Biochemist: The target is phosphoenolpyruvate--glycerone phosphotransferase: MTDYGIVIVSHQKDVAKGIVALIREVAKDVAITYVGGTEDGGIGTSFEQVAAAISQNPKDKLLAFFDLGSAKMNLEIAIEMSDKQVELMLVPILEGSYTAAALLQANAAIDMIESELSEMTLNK

The starting binder has 72 residues: MTTEQRMDRLVARWEAEMLNPENLDKYSGFMDGNAEEIERFFLGSDDPEDRAAGRILQRLRAAYAELRRRAQ

Predicted complex (target, then binder):
């Protein structure tokens, strides 16, 4: 019983797909959407695809993970425009999303998930 | 909140960091790439609230470009 889903944003399609594949091994019931690369399969992000990953996730509360700074800014705009509650996670994309997904699958409370993730927060 | 108000709020959070002359190189990729794409998306909308939001981003990009020009 989780109110939260996960959004994965990477500058490369295969990176995003690989992260989701790892997560699904431990989090079969967690709602995950992702985007990586440009629409033609190149390096970068597309604002429209980021916005779609948020809107198409079936959950109204989301934890969003990203790999590079321009993905962060696309996410910030998409989050600002969305009616959903989206929390931008400043943690390593793979370790952070994997941990969050596993805890969501185990029905951990969001406070516990945020506490576990806070120990990974990039000291930057 | 309207789309315009949401964009205004976001841009207000960004301005001090992005329009700081010491940070101009840091944000050039965003301003000339991602922000241009997003500006076109909003300015091309049939919804006047989206177009108003696009103009806010357009003004931020114009201010950035002016600061970049003056720094050269």
């Amino acid at each position: 019983m989780t109110d939260y889903g996960i959004v994965i944003v990477s500058h490369q399609k295969d990176v995003a797909k690989g992260i989701v594949a790892l997560i699904r091994e431990v989090a079969k019931d967690v709602a995950i959407t992702y985007v990586g690369g440009t629409e033609d399969g190149g390096i970068g992000t597309s604002f429209e695809q980021v916005a779609a990953a948020i809107s198409q996730n079936p959950k109204d509360k989301l934890l969003a993970f990203f790999d590079l700074g321009s993905a962060k800014m696309n996410l910030e705009i998409a989050i600002e425009m969305s009616d959903k509650q989206v929390e931008l996670m400043l943690v390593p994309i793979l370790e952070g999303s994997y941990t969050a997904a596993a805890l969501l699958q185990a029905n951990a409370a969001i406070d516990m998930i945020e506490s576990e993730l806070s120990e990974m927060t990039l000291n930057k | 909140m309207t789309t315009e108000q949401r964009m205004d709020r976001l841009v207000a959070r960004w301005e001090a960091e992005m329009l700081n002359p010491e940070n101009l190189d840091k944000y050039s990729g965003f301003m000339d790439g991602n922000a241009e794409e997003i500006e076109r998306f909003f300015l091309g909308s049939d919804d006047p609230e989206d177009r108003a939001a696009g103009r806010i981003l357009q003004r931020l990009r114009a201010a950035y470009a002016e600061l970049r020009r003056r720094a050269q």

Where do they meet?

Structural biologist: At a mostly helical target patch, where hydrophobic F47, M73, I77 and M81 lie beside acidic E48, E76 and E80. The binder's first two helices cover it. All structures and binding effects here are predicted; no binder has been made or tested.

Biochemist: Does L10F/F30L bind more strongly than the starting design?

Structural biologist: No, predicted binding weakens greatly. Originally, L10 in helix 1 rests against target E76, I77 and E80, and F30 in helix 2 against target M73. The variant has no reliable pose, so either swap could be responsible.

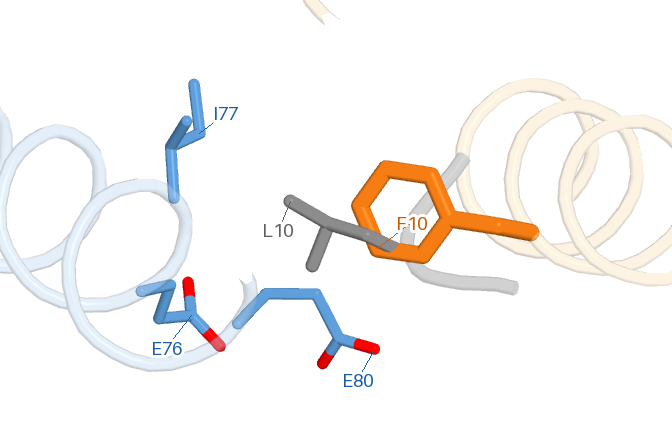
L10F overlaid on the earlier pose near target E76, I77 and E80, with the old side chain gray, the new orange and target residues blue. These views use one predicted model apiece and draw its polar contacts as dashes; the text counts only contacts that most of the models share.

Biochemist: Does T3P/I38V improve the fit?

Structural biologist: Yes, predicted binding improves greatly, making this the incumbent. Position 3 in helix 1 still grazes target M81, and the smaller V38 in helix 2 keeps target F47 and I77. Binder M7 and F30 now reach I77, while R13 switches its salt bridge from target E80 to E76. Valine may allow closer seating, though neither swap is isolated.

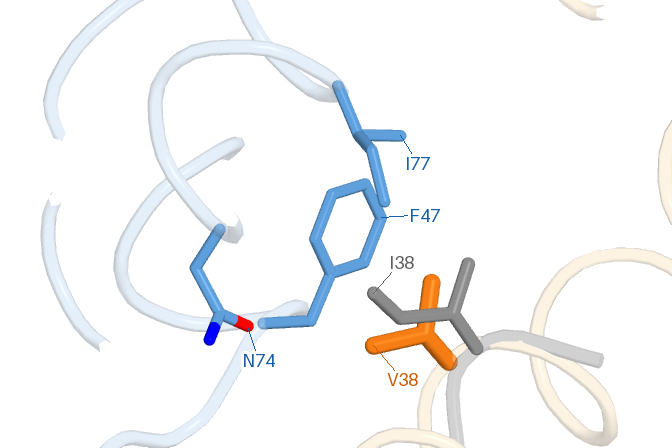
I38V with target F47, N74 and I77.

Biochemist: Is F30I harmful or helpful?

Structural biologist: Very harmful, the prediction says. The incumbent's ring spans target S70, M73, N74 and I77; isoleucine reaches only M73. Binder N34 also loses its hydrogen bond to the target's T45 backbone. Apparently this surface needs breadth as well as hydrophobicity.

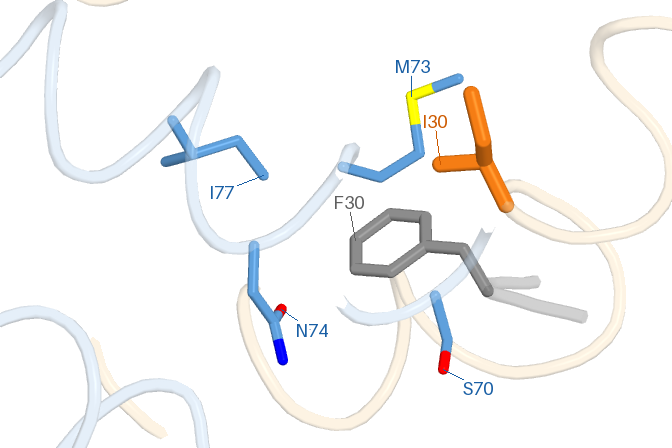
F30I with target S70, M73, N74 and I77.

Biochemist: Should R9D/L10I be considered a downgrade?

Structural biologist: Yes, a large predicted downgrade, with no dependable pose. R9 in helix 1 pairs with target E80, which aspartate would probably repel. Isoleucine's branching near the backbone could also disturb L10's packing.

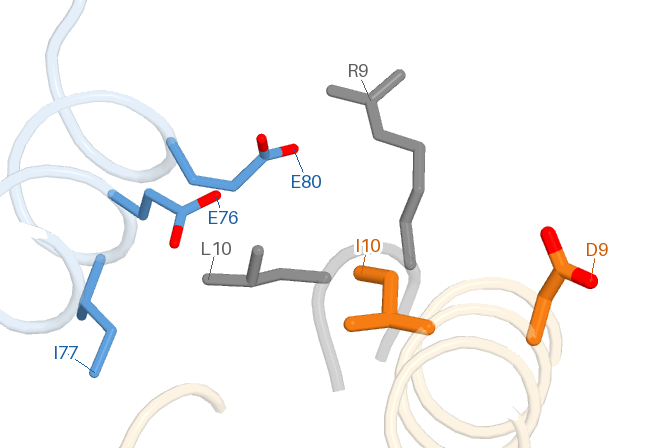
R9D/L10I overlaid on the earlier pose near target E76, I77 and E80.

Biochemist: What's the verdict on K26T/E37N?

Structural biologist: Indifferent: no real predicted change, so the incumbent stays. Both sit in helix 2. Position 26 skims target M73 either way. Asparagine removes a like charge near target E39 but finds no steady partner, so relieving that repulsion seems to buy little.

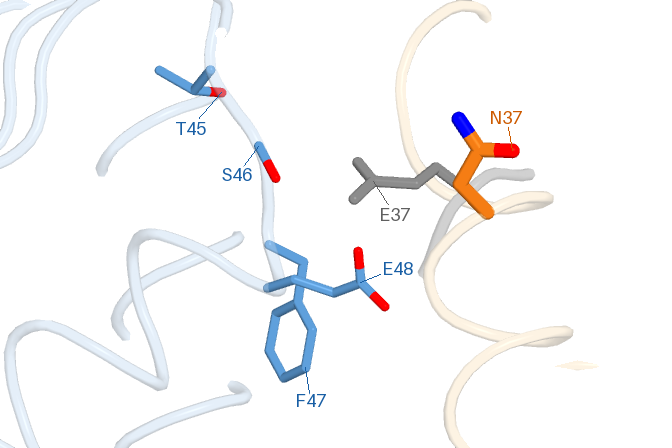
E37N with target T45, S46, F47 and E48.

Biochemist: Does L10F/F41E bring stronger binding?

Structural biologist: No, computed binding is far weaker, and the pose is uncertain. F41 in helix 2 lies against target F47 and E48, so glutamate plausibly trades aromatic packing for repulsion. Enlarging L10 may also crowd the interface.

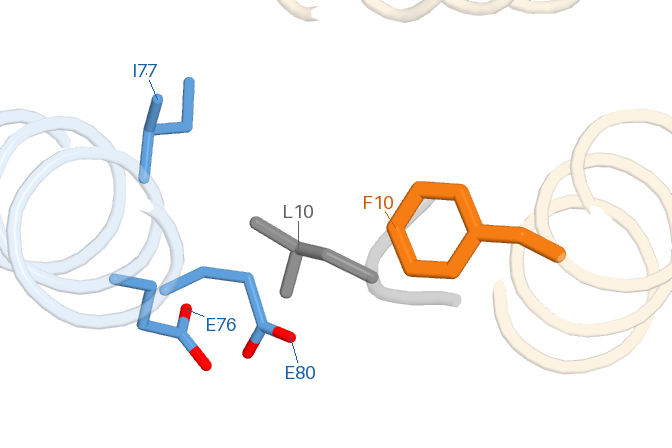
L10F overlaid on the earlier pose near target E76, I77 and E80.

Biochemist: Does V38L/F42Y improve complementarity?

Structural biologist: No, predicted binding worsens sharply, without a trustworthy pose. In the incumbent, these helix 2 residues share target F47 and I77, and F42 also covers M81. A longer side chain or an added hydroxyl may fit that hydrophobic cluster poorly.

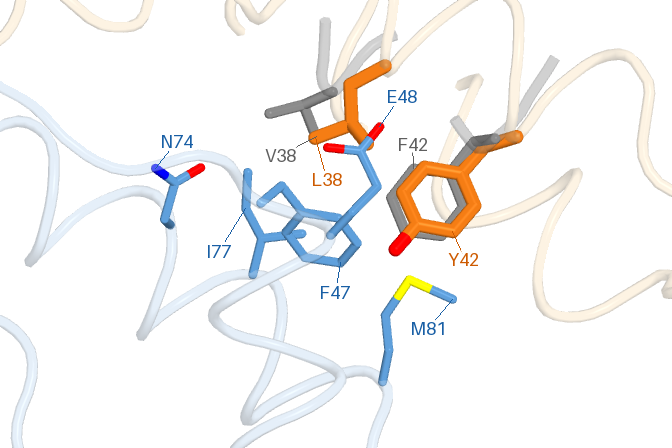
V38L/F42Y with target F47, E48, N74, I77 and M81.

Biochemist: Does K26E help or harm?

Structural biologist: Neither, as modelled. Lysine only brushes target M73, and glutamate makes no lasting contact. The position seems too peripheral for charge reversal to matter.

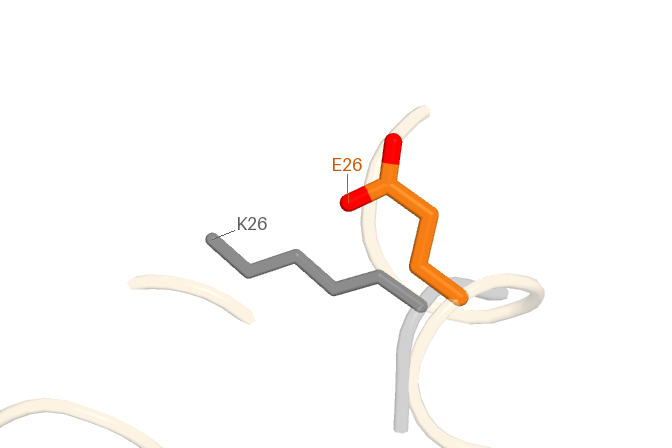
K26E, with no target residue close enough to draw.

Biochemist: Is L10I/W14F a step down?

Structural biologist: Yes, a steep predicted one. W14 in helix 1 covers target M73, E76 and I77, next to binder L10. Shrinking the ring while reshaping its neighbor could loosen that packing, but no convincing pose emerges to show it.

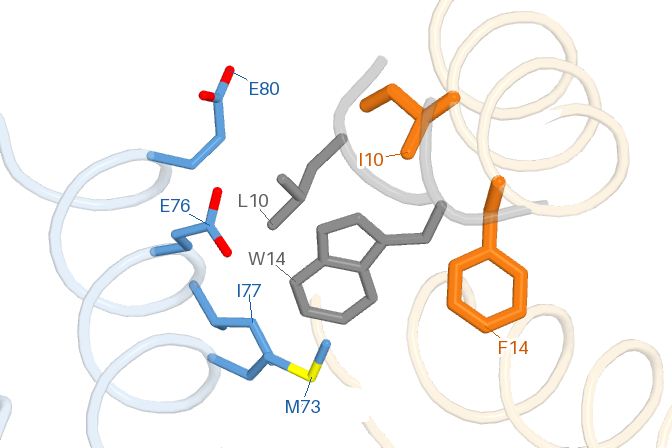
L10I/W14F overlaid on the earlier pose near target M73, E76, I77 and E80.

Biochemist: What's the binding verdict on P3S?

Structural biologist: Essentially no predicted change. Serine grazes target M81 just as proline does, though binder M7 slips off target I77. Proline looks dispensable, hinting that V38 matters more in the earlier gain.

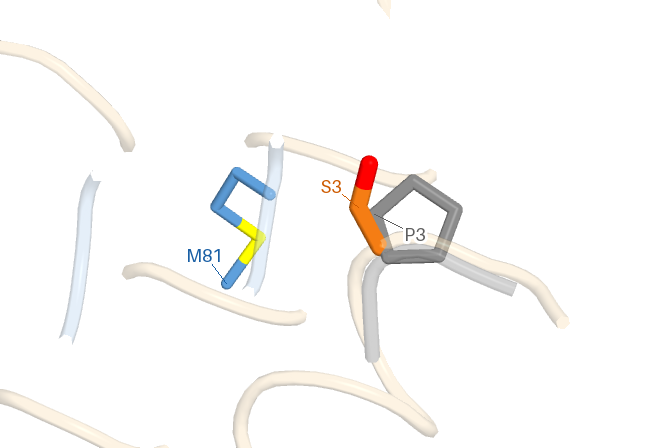
P3S with target M81.

Biochemist: Does F41Y bind more strongly than the incumbent?

Structural biologist: Yes, stronger binding is predicted, and it takes over. The ring still lies on target F47 and E48. Binder P3 and helix 3's A53 now pack against target M81, while R6 leaves M81 and moves its salt bridge from target D83 to E80. Similar shifts accompany neutral variants, so the contacts don't explain the gain.

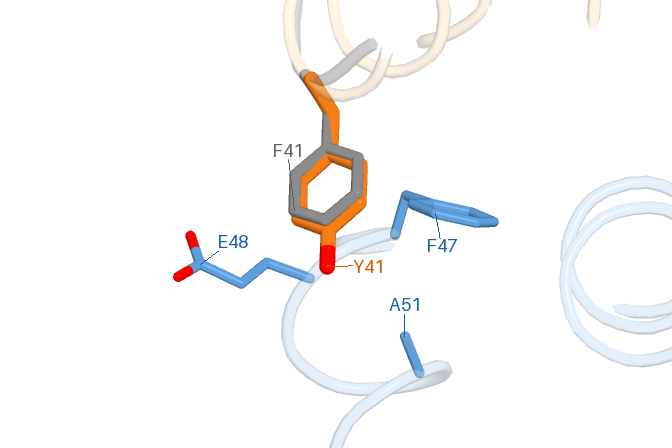
F41Y with target F47, E48 and A51.

Biochemist: Does L10R/E37D improve the interface?

Structural biologist: No, predicted binding is much worse, with no settled pose. Despite the nearby target acids, arginine may be a poor substitute for leucine's compact packing. The shorter aspartate might also miss E37's hydrogen bond to the target's F47 backbone.

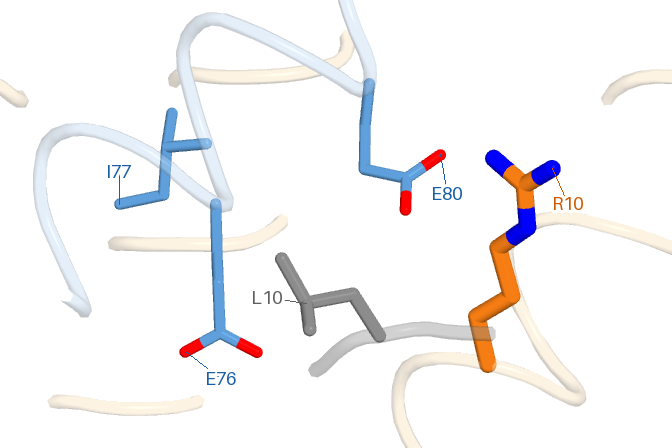
L10R overlaid on the earlier pose near target E76, I77 and E80.

Biochemist: Is R6H/L57V helpful or harmful?

Structural biologist: Decidedly harmful in the prediction, which cannot place it reliably. R6 in helix 1 forms a salt bridge with target E80 and hydrogen bonds to the E80 and S82 backbone. Histidine, shorter and mostly neutral, probably cannot do both. L57 in helix 3 hardly reaches target I77 but might support the fold.

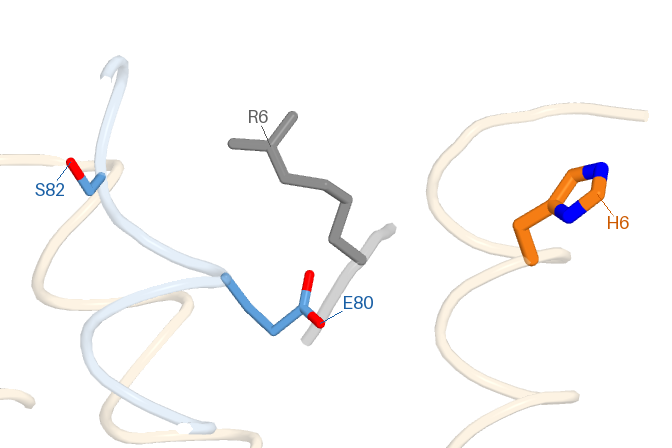
R6H overlaid on the earlier pose near target E80 and S82.

Biochemist: Should E4A/M7L count as a downgrade?

Structural biologist: No, a predicted upgrade, and the new incumbent. In helix 1, L7 keeps methionine's contacts with target I77 and M81 and adds E80. A4 grazes target M81, where glutamate had no steady contact. Binder L10 loses target I77, and R13 its bridge to target E76. Snugger packing or less negative charge could explain the gain.

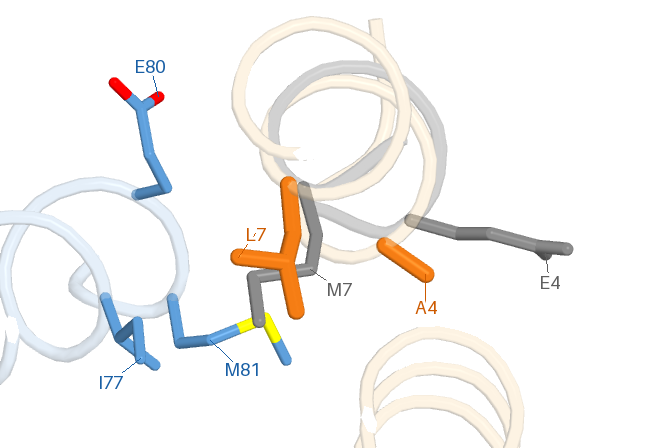
E4A/M7L with target I77, E80 and M81.

Biochemist: And the verdict on Y27M/Y41F?

Structural biologist: Indifferent: predicted binding is about the same, so the incumbent holds. Methionine takes over helix 2's Y27 contact with target M73, and F41 keeps target F47 and E48. The hydroxyl at 41 therefore seems inessential here, unless M27 compensates.

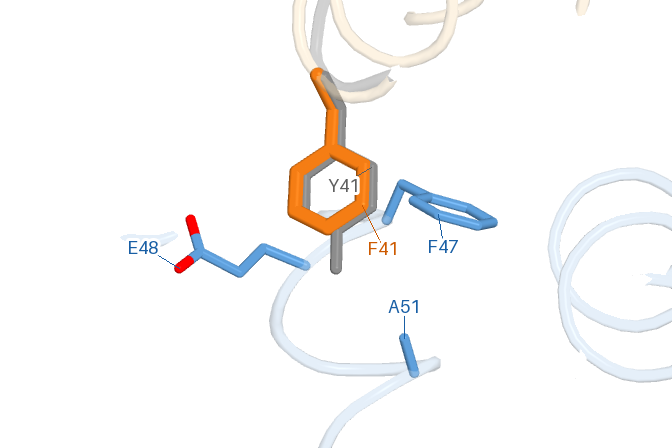
Y41F with target F47, E48 and A51.

Biochemist: Does F30V/F42V strengthen binding?

Structural biologist: No, predicted binding falls greatly. V30 keeps target S70 and M73 but loses I77; V42 keeps target F47 but loses I77 and M81. Binder V38 also leaves I77, and N34 loses its bond to target T45. Valines seem too short to cover the patch.

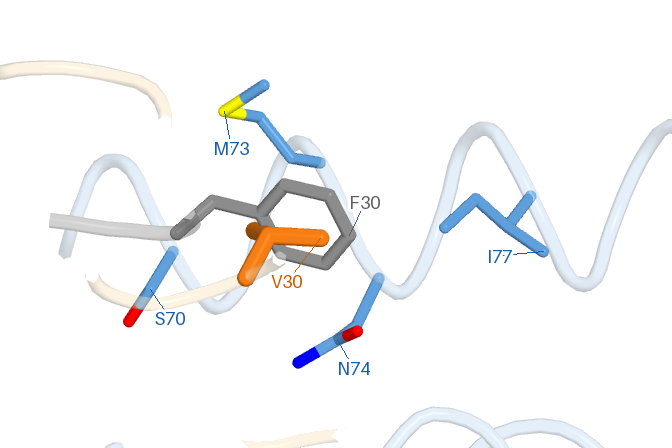
F30V with target S70, M73, N74 and I77.

Biochemist: Which design is best overall?

Structural biologist: The one carrying T3P/E4A/M7L/I38V/F41Y, with a confidently modelled interface and far better predicted binding than the start: MTPAQRLDRLVARWEAEMLNPENLDKYSGFMDGNAEEVERYFLGSDDPEDRAAGRILQRLRAAYAELRRRAQ

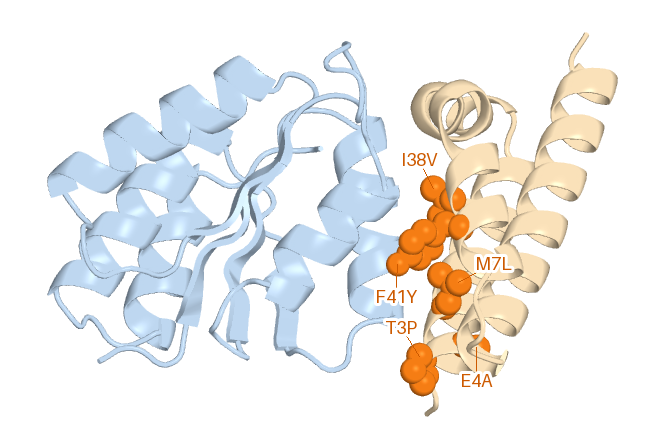
The final complex, target pale blue and binder pale orange, with side chains that differ from the start as orange spheres.

Biochemist: So what does this target want?

Structural biologist: The predictions favor broad hydrophobic cover over target F47, M73, I77 and M81: binder W14, F30 and F42, a compact valine at 38, leucines at 7 and 10, and an aromatic at 41. Around these, binder R6 engages target E80, and N34 hydrogen bonds to target T45 and N74. Binder positions 3 and 26 look tolerant.

The predictions disfavor shrinking F30, the clearest single lesson. They also caution against replacing L10 or R6, shrinking W14 or F42, lengthening V38, and putting acids at 9 or 41 opposite target glutamates, though those warnings all rest on paired swaps.